Mutating a minibinder against a Leptospira Lcl domain protein

A tyrosine on a loop marked one side of our site on the Lcl C-terminal domain-containing protein from Leptospira. The site also took in strands bearing two more tyrosines, and a helical patch of two valines and a lysine. Every structure and outcome we will discuss was computed, and none was measured.

The target sequence was: MKWGRVFLPWFFLGVLSVNAYTGPFTNIGDGTVLDQKSGLVWQRCASGQGSAGDSYTDCSVGAANAVAWTAALAYCNSLNLGGGGWRLPSVKELVSLVDYSKTASPFINQTFFPNAADSYWTSTTHPSGSYKFQAYQVIFTSGTYDTFDKATSAVRVRCVR

The starting binder, 63 residues long, was: DDDYSVDEATFDRHLDEVRARGYEVTYGQARRVAQHVKLMSGTLSFDAFLRDAKERLGVRRAA

The predicted pose of the binder on its target:
Amino acid sequence: MKWGRVFLPWFFLGVLSVNAYTGPFTNIGDGTVLDQKSGLVWQRCASGQGSAGDSYTDCSVGAANAVAWTAALAYCNSLNLGGGGWRLPSVKELVSLVDYSKTASPFINQTFFPNAADSYWTSTTHPSGSYKFQAYQVIFTSGTYDTFDKATSAVRVRCVR
Amino acid sequence: DDDYSVDEATFDRHLDEVRARGYEVTYGQARRVAQHVKLMSGTLSFDAFLRDAKERLGVRRAA
């Protein structure tokens, strides 16, 4: 009697094929996440979020700070988390975290960015001179981007280096 | 500073054409792909839109 093993149940067609989603990511364990594709290092918990015992496991302690744009810039420039060199991401950089493979909100990989909903500031300002008071945000609720008033304290912060 | 606005008439035409070719795509999926294409390439070409819809979302023709 021969036993052919059904090997891993997956007929992952073109398993292989698919990098229609973000990452691959590495959880460094010090509160940072490496995006292996871009080489960028991301803050795992957003500004204002933490985890029990400074573990960075679930980002469930506190709440993501909603701030004005200039405060977002200052926060990232002053952040010391596994070292310095942090900055507010550009819109192109932050959109790279949008997980297009998901079918439900929020459109971000919550294994690597736990408790990460709502919208986040970018350093990219509105291109029109008449609207320089606006900057781009990325909205993980919808997986889209839009501009928003820099002076309104309503958008969250996730730094990059 | 580039303008990353998606032209709505272009988006509507692309979504209509993809659906006319028999692909199943939701409005939300299509919107996300269109913004990504516009952001990354500066234009919302149909070929890039369809390619990214297939590659990033795995959308398929209706059976």

In the starting model, the binder's second helix laid R32, Q35, H36 and L39 across the site. Binder Y4 reached from the N-terminal loop to the target's strand tyrosines, Y136 and Y145, while binder L57, in the third helix, met the target's loop tyrosine, Y100. Each trial mutated the current lead, meaning the best binder up to that point.

Trial 1 was R32→E + R56→K. R32 lay against target Y100, F107 and G143 and hydrogen-bonded to the backbone of S142, while R56 only grazed target Y100 and S101. Predicted binding was far weaker, with no reliable bound structure. Glutamate cannot replace arginine as a hydrogen-bond donor, which may have mattered, although the two mutations were not separated.

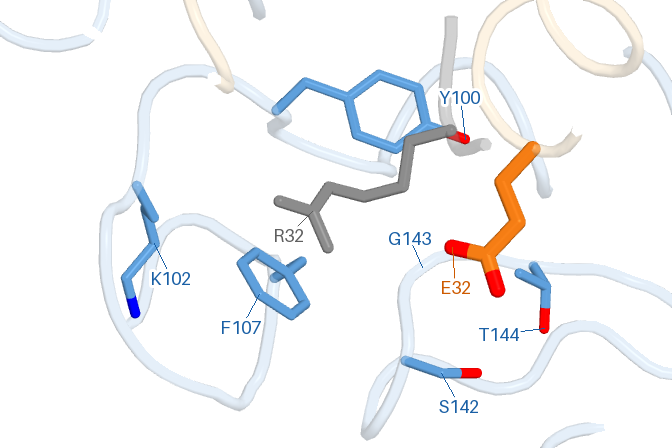
R32→E is shown among target Y100, F107 and S142, with the old side chain gray, the new one orange and the target blue. Throughout, dashed lines are the polar contacts of just the one model drawn; some don't hold up in repeat predictions, and the text doesn't count them.

Trial 2 made L57→K, where the leucine rested on target Y100. Predicted affinity rose, and this became the current lead. Lysine still touched Y100, as its long hydrocarbon stem allows, so the contacts did not explain the gain.

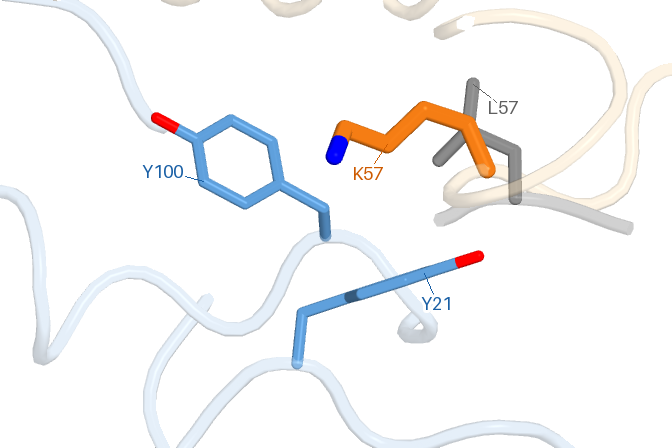
L57→K is shown beside target Y21 and Y100.

Trial 3 tried Q35→Y. The glutamine sat against target T144 and Y145, hydrogen-bonding to Y145 through both backbone and side chain. The variant was predicted to bind worse. Tyrosine kept the packing and the backbone bond but lost the side-chain bond. Binder R32 also lost its bond to target S142, although binder R56 gained contact with Y100. Glutamine's amide probably suited the strand's backbone better than a bulky ring did.

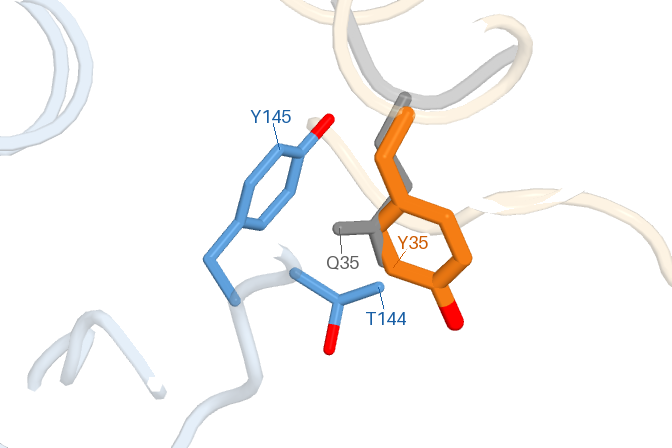
Q35→Y is shown against target T144 and Y145.

Trial 4 combined Y4→L + R32→E. Y4 touched target V91, K92, Y136 and Y145, with its backbone bonded to both tyrosines, and R32 occupied its place by target Y100 and F107. Predicted affinity fell sharply, and the binder could not be placed with confidence. Losing the aromatic ring may have hurt, but R32→E was shared with the first trial and could have been enough.

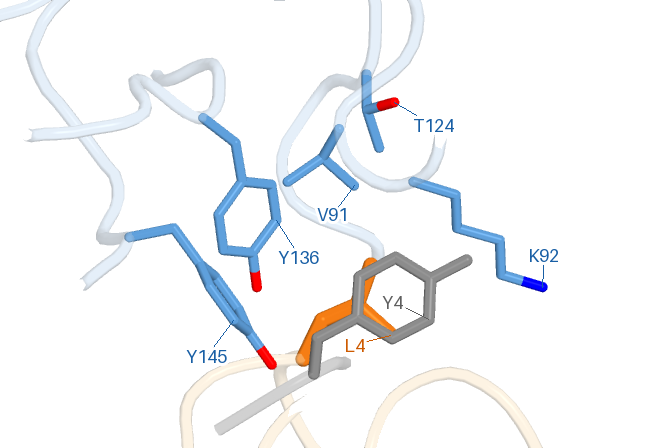
Y4→L is shown among target V91, K92, Y136 and Y145.

In trial 5, D3→S changed a loop residue that brushed target P127 and Y136. The mutation was predicted to be deleterious. Serine brushed only P127, and although binder D2 gained contact with target H126, binder Y4 lost its backbone bond to Y136. A small rearrangement of the loop may have been responsible.

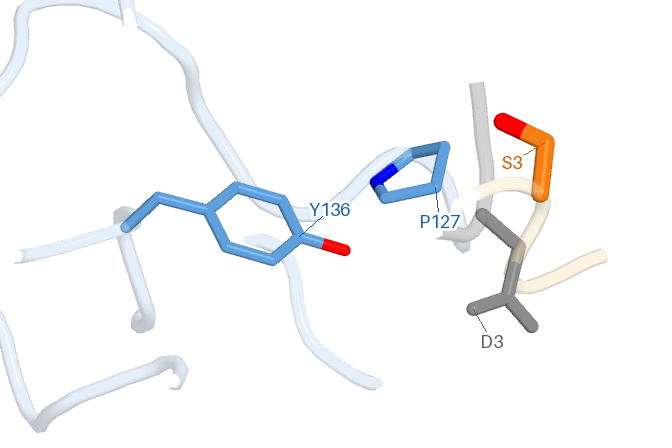
D3→S is shown near target P127 and Y136.

Trial 6 was Y4→R + E55→L, replacing the tyrosine between the target's helix and strands and a third-helix glutamate whose backbone bonded to target Y21. The pair was predicted to destabilize the complex greatly, and no dependable pose emerged. Arginine might sit poorly beside the positive charge of target K92, but its effect was not isolated.

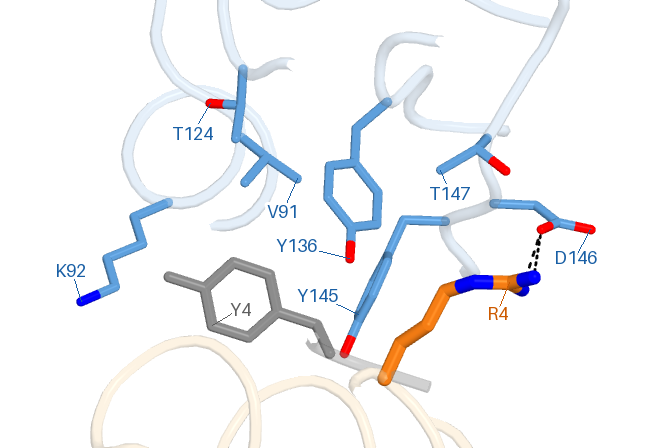
Y4→R is shown with target V91, K92, Y136 and Y145.

Trial 7 made D12→E in the first helix, at a position with no lasting target contact. It was predicted to be neutral and was not kept. Glutamate likewise stayed clear of the target. Binder E55 and R56 lost their backbone bonds to target Y21, suggesting that those bonds contributed little.

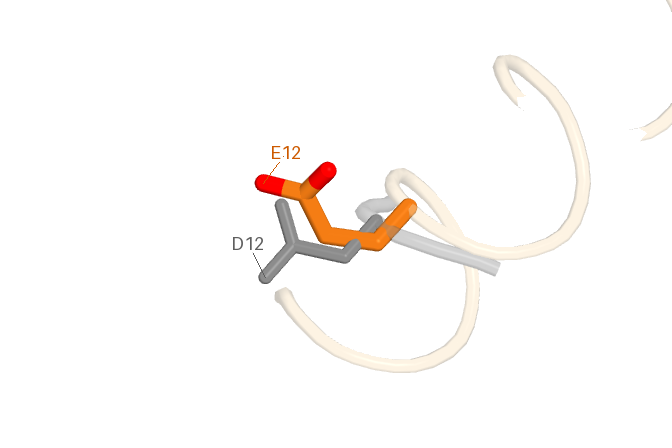
D12→E is shown with no target residue close enough to draw.

Trial 8 paired A53→L + K57→A in the third helix. A53 had no persistent target contact, and K57 leaned on target Y100. Predicted binding was much stronger, and both mutations entered the current lead. L53 remained off the target, and A57 still touched Y100. Binder M40 now met target K92 and V95, binder R56 met Y100, and the backbone bonds to target Y21 disappeared. Perhaps the helices settled differently and brought the methionine onto the helical patch, though neither mutation could be credited alone.

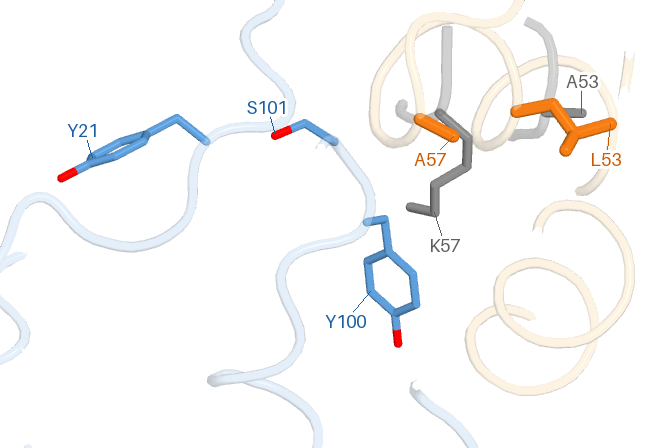
A53→L + K57→A is shown with target Y21, Y100 and S101.

Trial 9 introduced R32→F + E55→M. R32 still touched target Y100, F107 and G143 and bonded to S142, whereas E55 only skimmed target N19 and A20. This design was predicted to bind far worse and had no trustworthy pose. Phenylalanine offers a flat surface but no side-chain hydrogen bond, so packing alone may have been insufficient, assuming the methionine was not the cause.

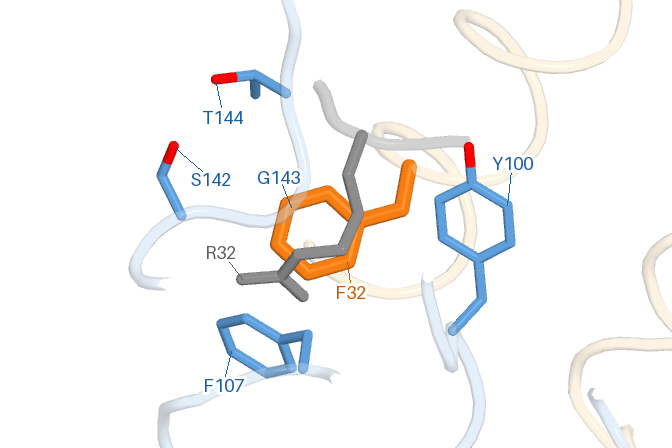
R32→F is shown among target Y100, F107, S142 and G143.

Trial 10 made L39→W, where leucine nestled among target V91, K92, V95 and Y145. Predicted affinity fell steeply, leaving no credible bound arrangement. The likeliest reading was that the large, rigid indole did not fit a space that suited leucine.

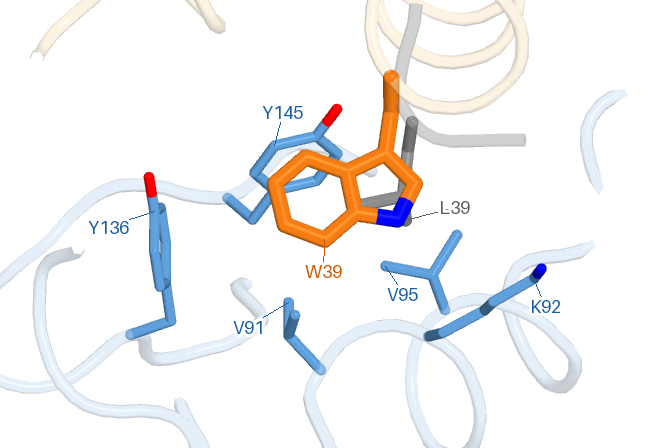
L39→W is shown among target V91, K92, V95 and Y145.

Trial 11 was D1→E + R32→H. D1 touched target P127, and R32 reached past target Y100 and F107 to the S142 backbone. Predicted binding was far weaker, and the binder's placement was uncertain. Histidine can donate a hydrogen bond but may have been too short here, although a contribution from D1→E could not be excluded.

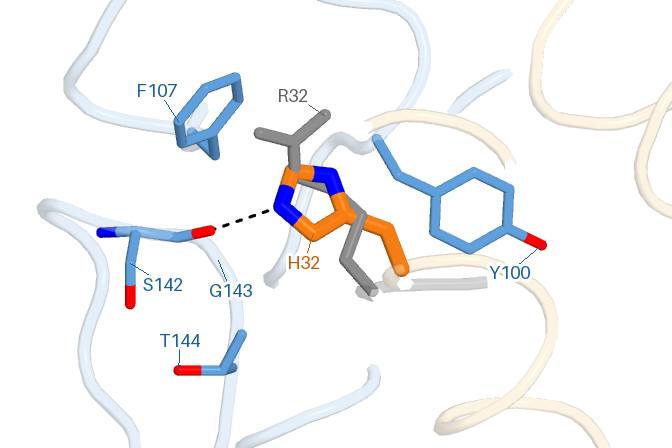
R32→H is shown near target Y100, F107 and S142.

Trial 12 brought together D3→S + D12→E + R31→Y. D3 now rested on target P127, D12 was away from the interface, and R31, in the second helix, just reached target T144. The combination was predicted to be beneficial and became the current lead. The S3 backbone bonded to target Y136, Y31 settled against T144, and E12 made no steady contact. The ring plausibly covered the threonine better, but it was not tested alone. Notice that D3→S by itself had weakened predicted binding in an earlier lead, so its effect may have depended on context or been outweighed here.

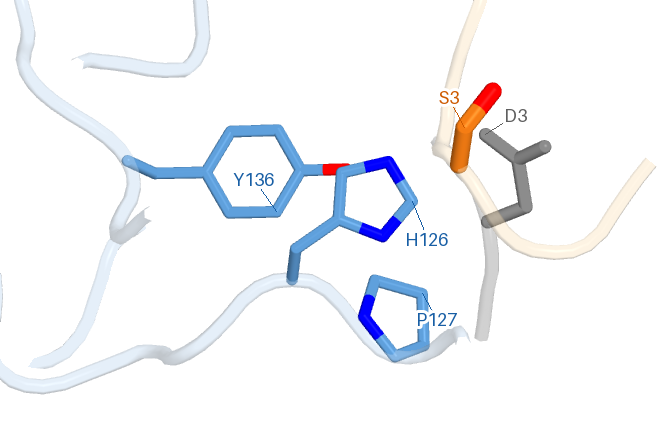
D3→S is shown beside target H126, P127 and Y136.

Trial 13 tried V33→I, at a second-helix residue touching target Y100. Predicted affinity was essentially unchanged, and valine stayed. Isoleucine made the same contact, so its extra carbon apparently added little.

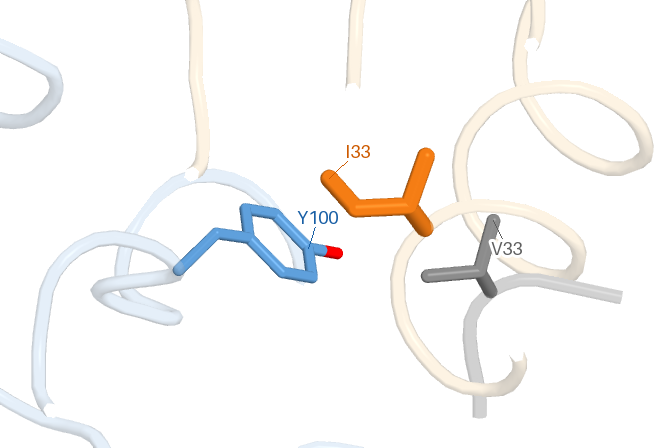
V33→I is shown against target Y100.

Trial 14 made Y31→M + L39→M, replacing the ring on target T144 and the leucine among target V91, K92, V95 and Y145. The pair was predicted to be strongly deleterious. M31 hardly reached T144, and M39 lost V95 while keeping its other neighbors. Flexible methionines seemed to cover these surfaces less well, though the cost could not be divided between them.

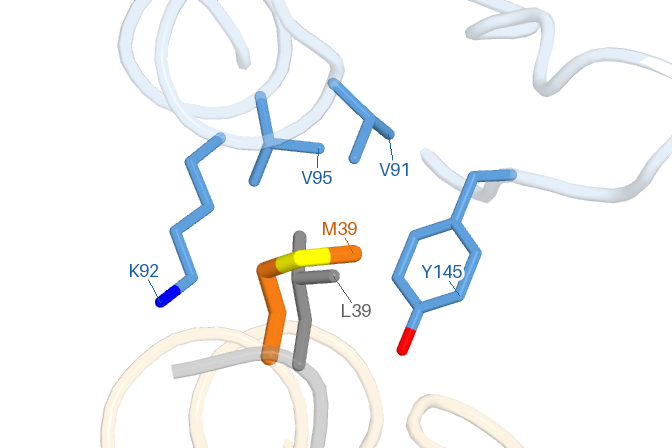
L39→M is shown with target V91, K92, V95 and Y145.

Trial 15 was R32→T alone, removing the arginine that lay along target Y100, F107 and G143 and bonded to S142. Predicted affinity dropped sharply, with no convincing pose. This isolated position 32, where a short, branched threonine presumably could supply neither the reach nor the packing.

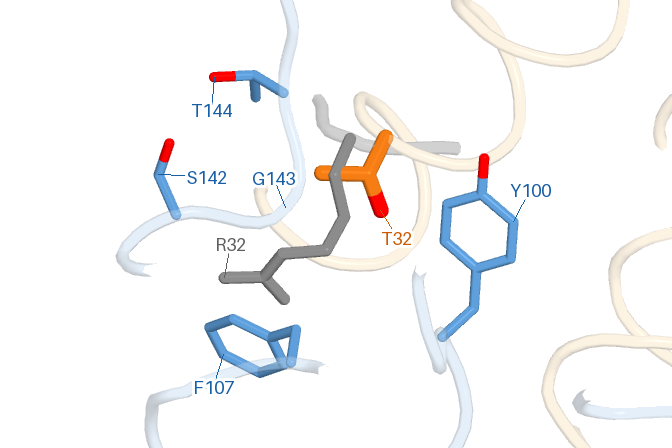
R32→T is shown among target Y100, F107, S142 and G143.

Trial 16 combined K38→P + E55→D, at residues that lightly touched target Y145 and Y21, respectively. The variant was predicted to bind much worse. P38 had no steady contact, and D55 still grazed Y21. Elsewhere, binder R32 lost its bond to target S142, and binder L39 lost target V91. Proline lacks the backbone hydrogen that a helix needs, so I would suspect distortion of the second helix, although the mutations were not separated.

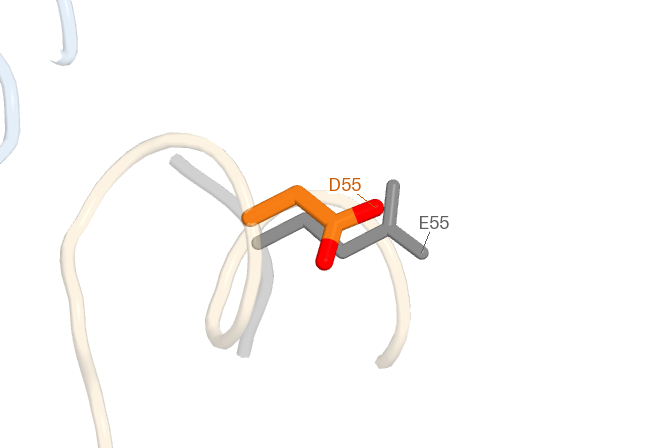
E55→D is shown with no target residue near enough to draw.

Trial 17 was Y4→N + R32→D + E55→K. Y4 now lay against target Y136 and Y145, R32 held its usual contacts around target S142, and E55 skimmed target Y21. Predicted binding was much weaker, and no reliable complex was found. Losing the arginine could have sufficed, leaving the effects of the other two mutations unknown.

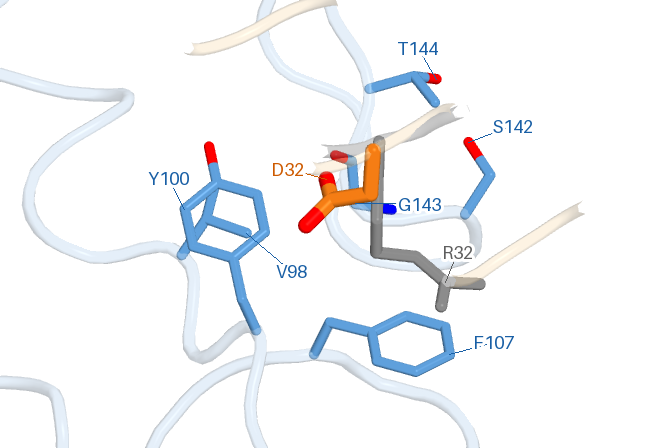
R32→D is shown near target Y100, F107 and S142, with the variant laid onto the earlier design's pose.

Trial 18 made R56→L. This arginine rested on target Y100 and shared a backbone-to-backbone hydrogen bond with target S101. The mutation was predicted to be neutral, and the current lead stood. Leucine preserved both interactions, suggesting that the backbone and a nonpolar stem mattered more here than the charge.

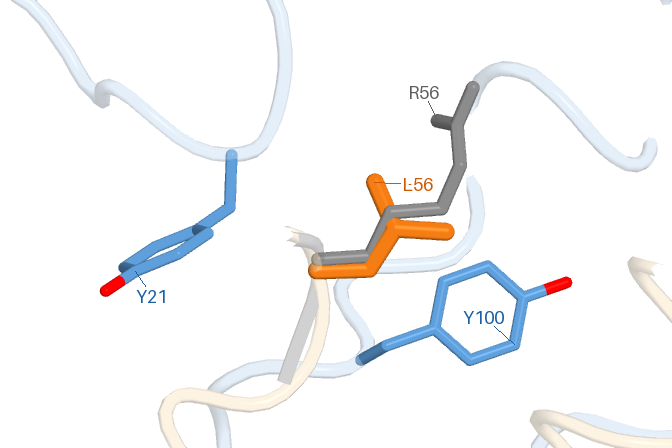
R56→L is shown beside target Y21 and Y100.

Trial 19 tried A57→Q, where alanine sat against target Y100. It was predicted to destabilize the complex severely. Glutamine formed a hydrogen bond to the Y100 backbone, but binder V33, L39 and M40 lost contact with target Y100, V91 and K92, respectively. Accommodating that bond may have shifted the second helix. Length alone seemed an incomplete explanation, since lysine had earlier improved on leucine.

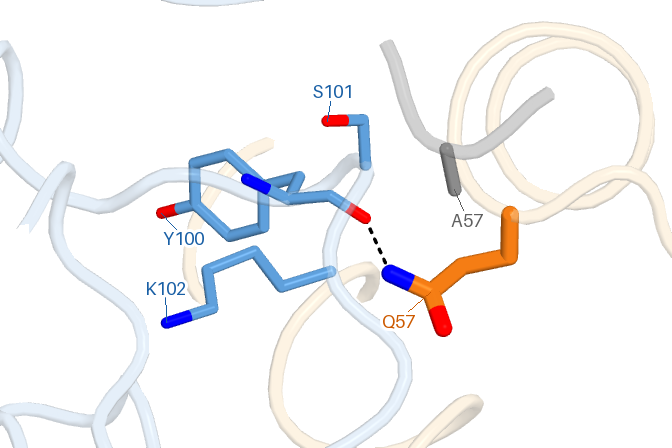
A57→Q is shown with target Y100, S101 and K102.

The best design overall was therefore the one from trial 12. It carried D3→S + D12→E + R31→Y + A53→L + L57→A relative to the start, had a confidently modelled interface, and was predicted to bind far better than the starting binder.

Its sequence was: DDSYSVDEATFERHLDEVRARGYEVTYGQAYRVAQHVKLMSGTLSFDAFLRDLKERAGVRRAA

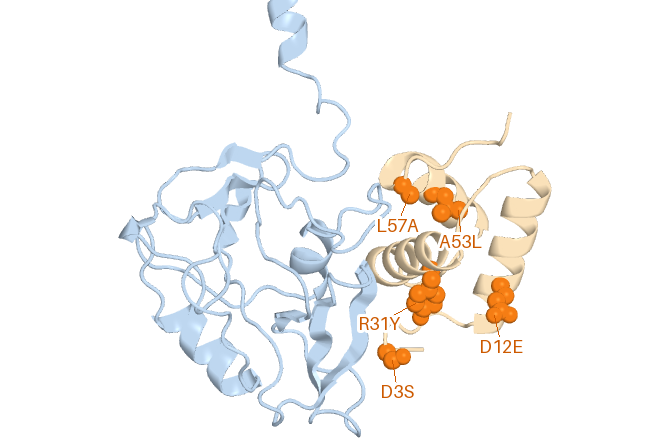
The whole final complex is shown with the target pale blue, the binder pale orange and the side chains that differ from the start as orange spheres.

So what did this target want from a binder? The predictions favored an unbroken second helix carrying most of the interface. That meant arginine at 32, lying on target Y100 and F107 and bonding to the S142 backbone, glutamine at 35 for the backbone of target Y145, and leucine at 39 for target V91, K92 and V95. They also favored keeping binder Y4 against target Y136 and Y145, placing tyrosine at 31 over target T144, and pairing alanine at 57 with leucine at 53, although those preferences came from combined mutations. Binder positions 12, 33 and 56 tolerated the substitutions tried.

The predictions argued against replacing the binder's R32, putting large rings at 35 or 39, and probably introducing proline into the second helix. They also disfavored glutamine at 57, where a new hydrogen bond came with a loss of packing across the site.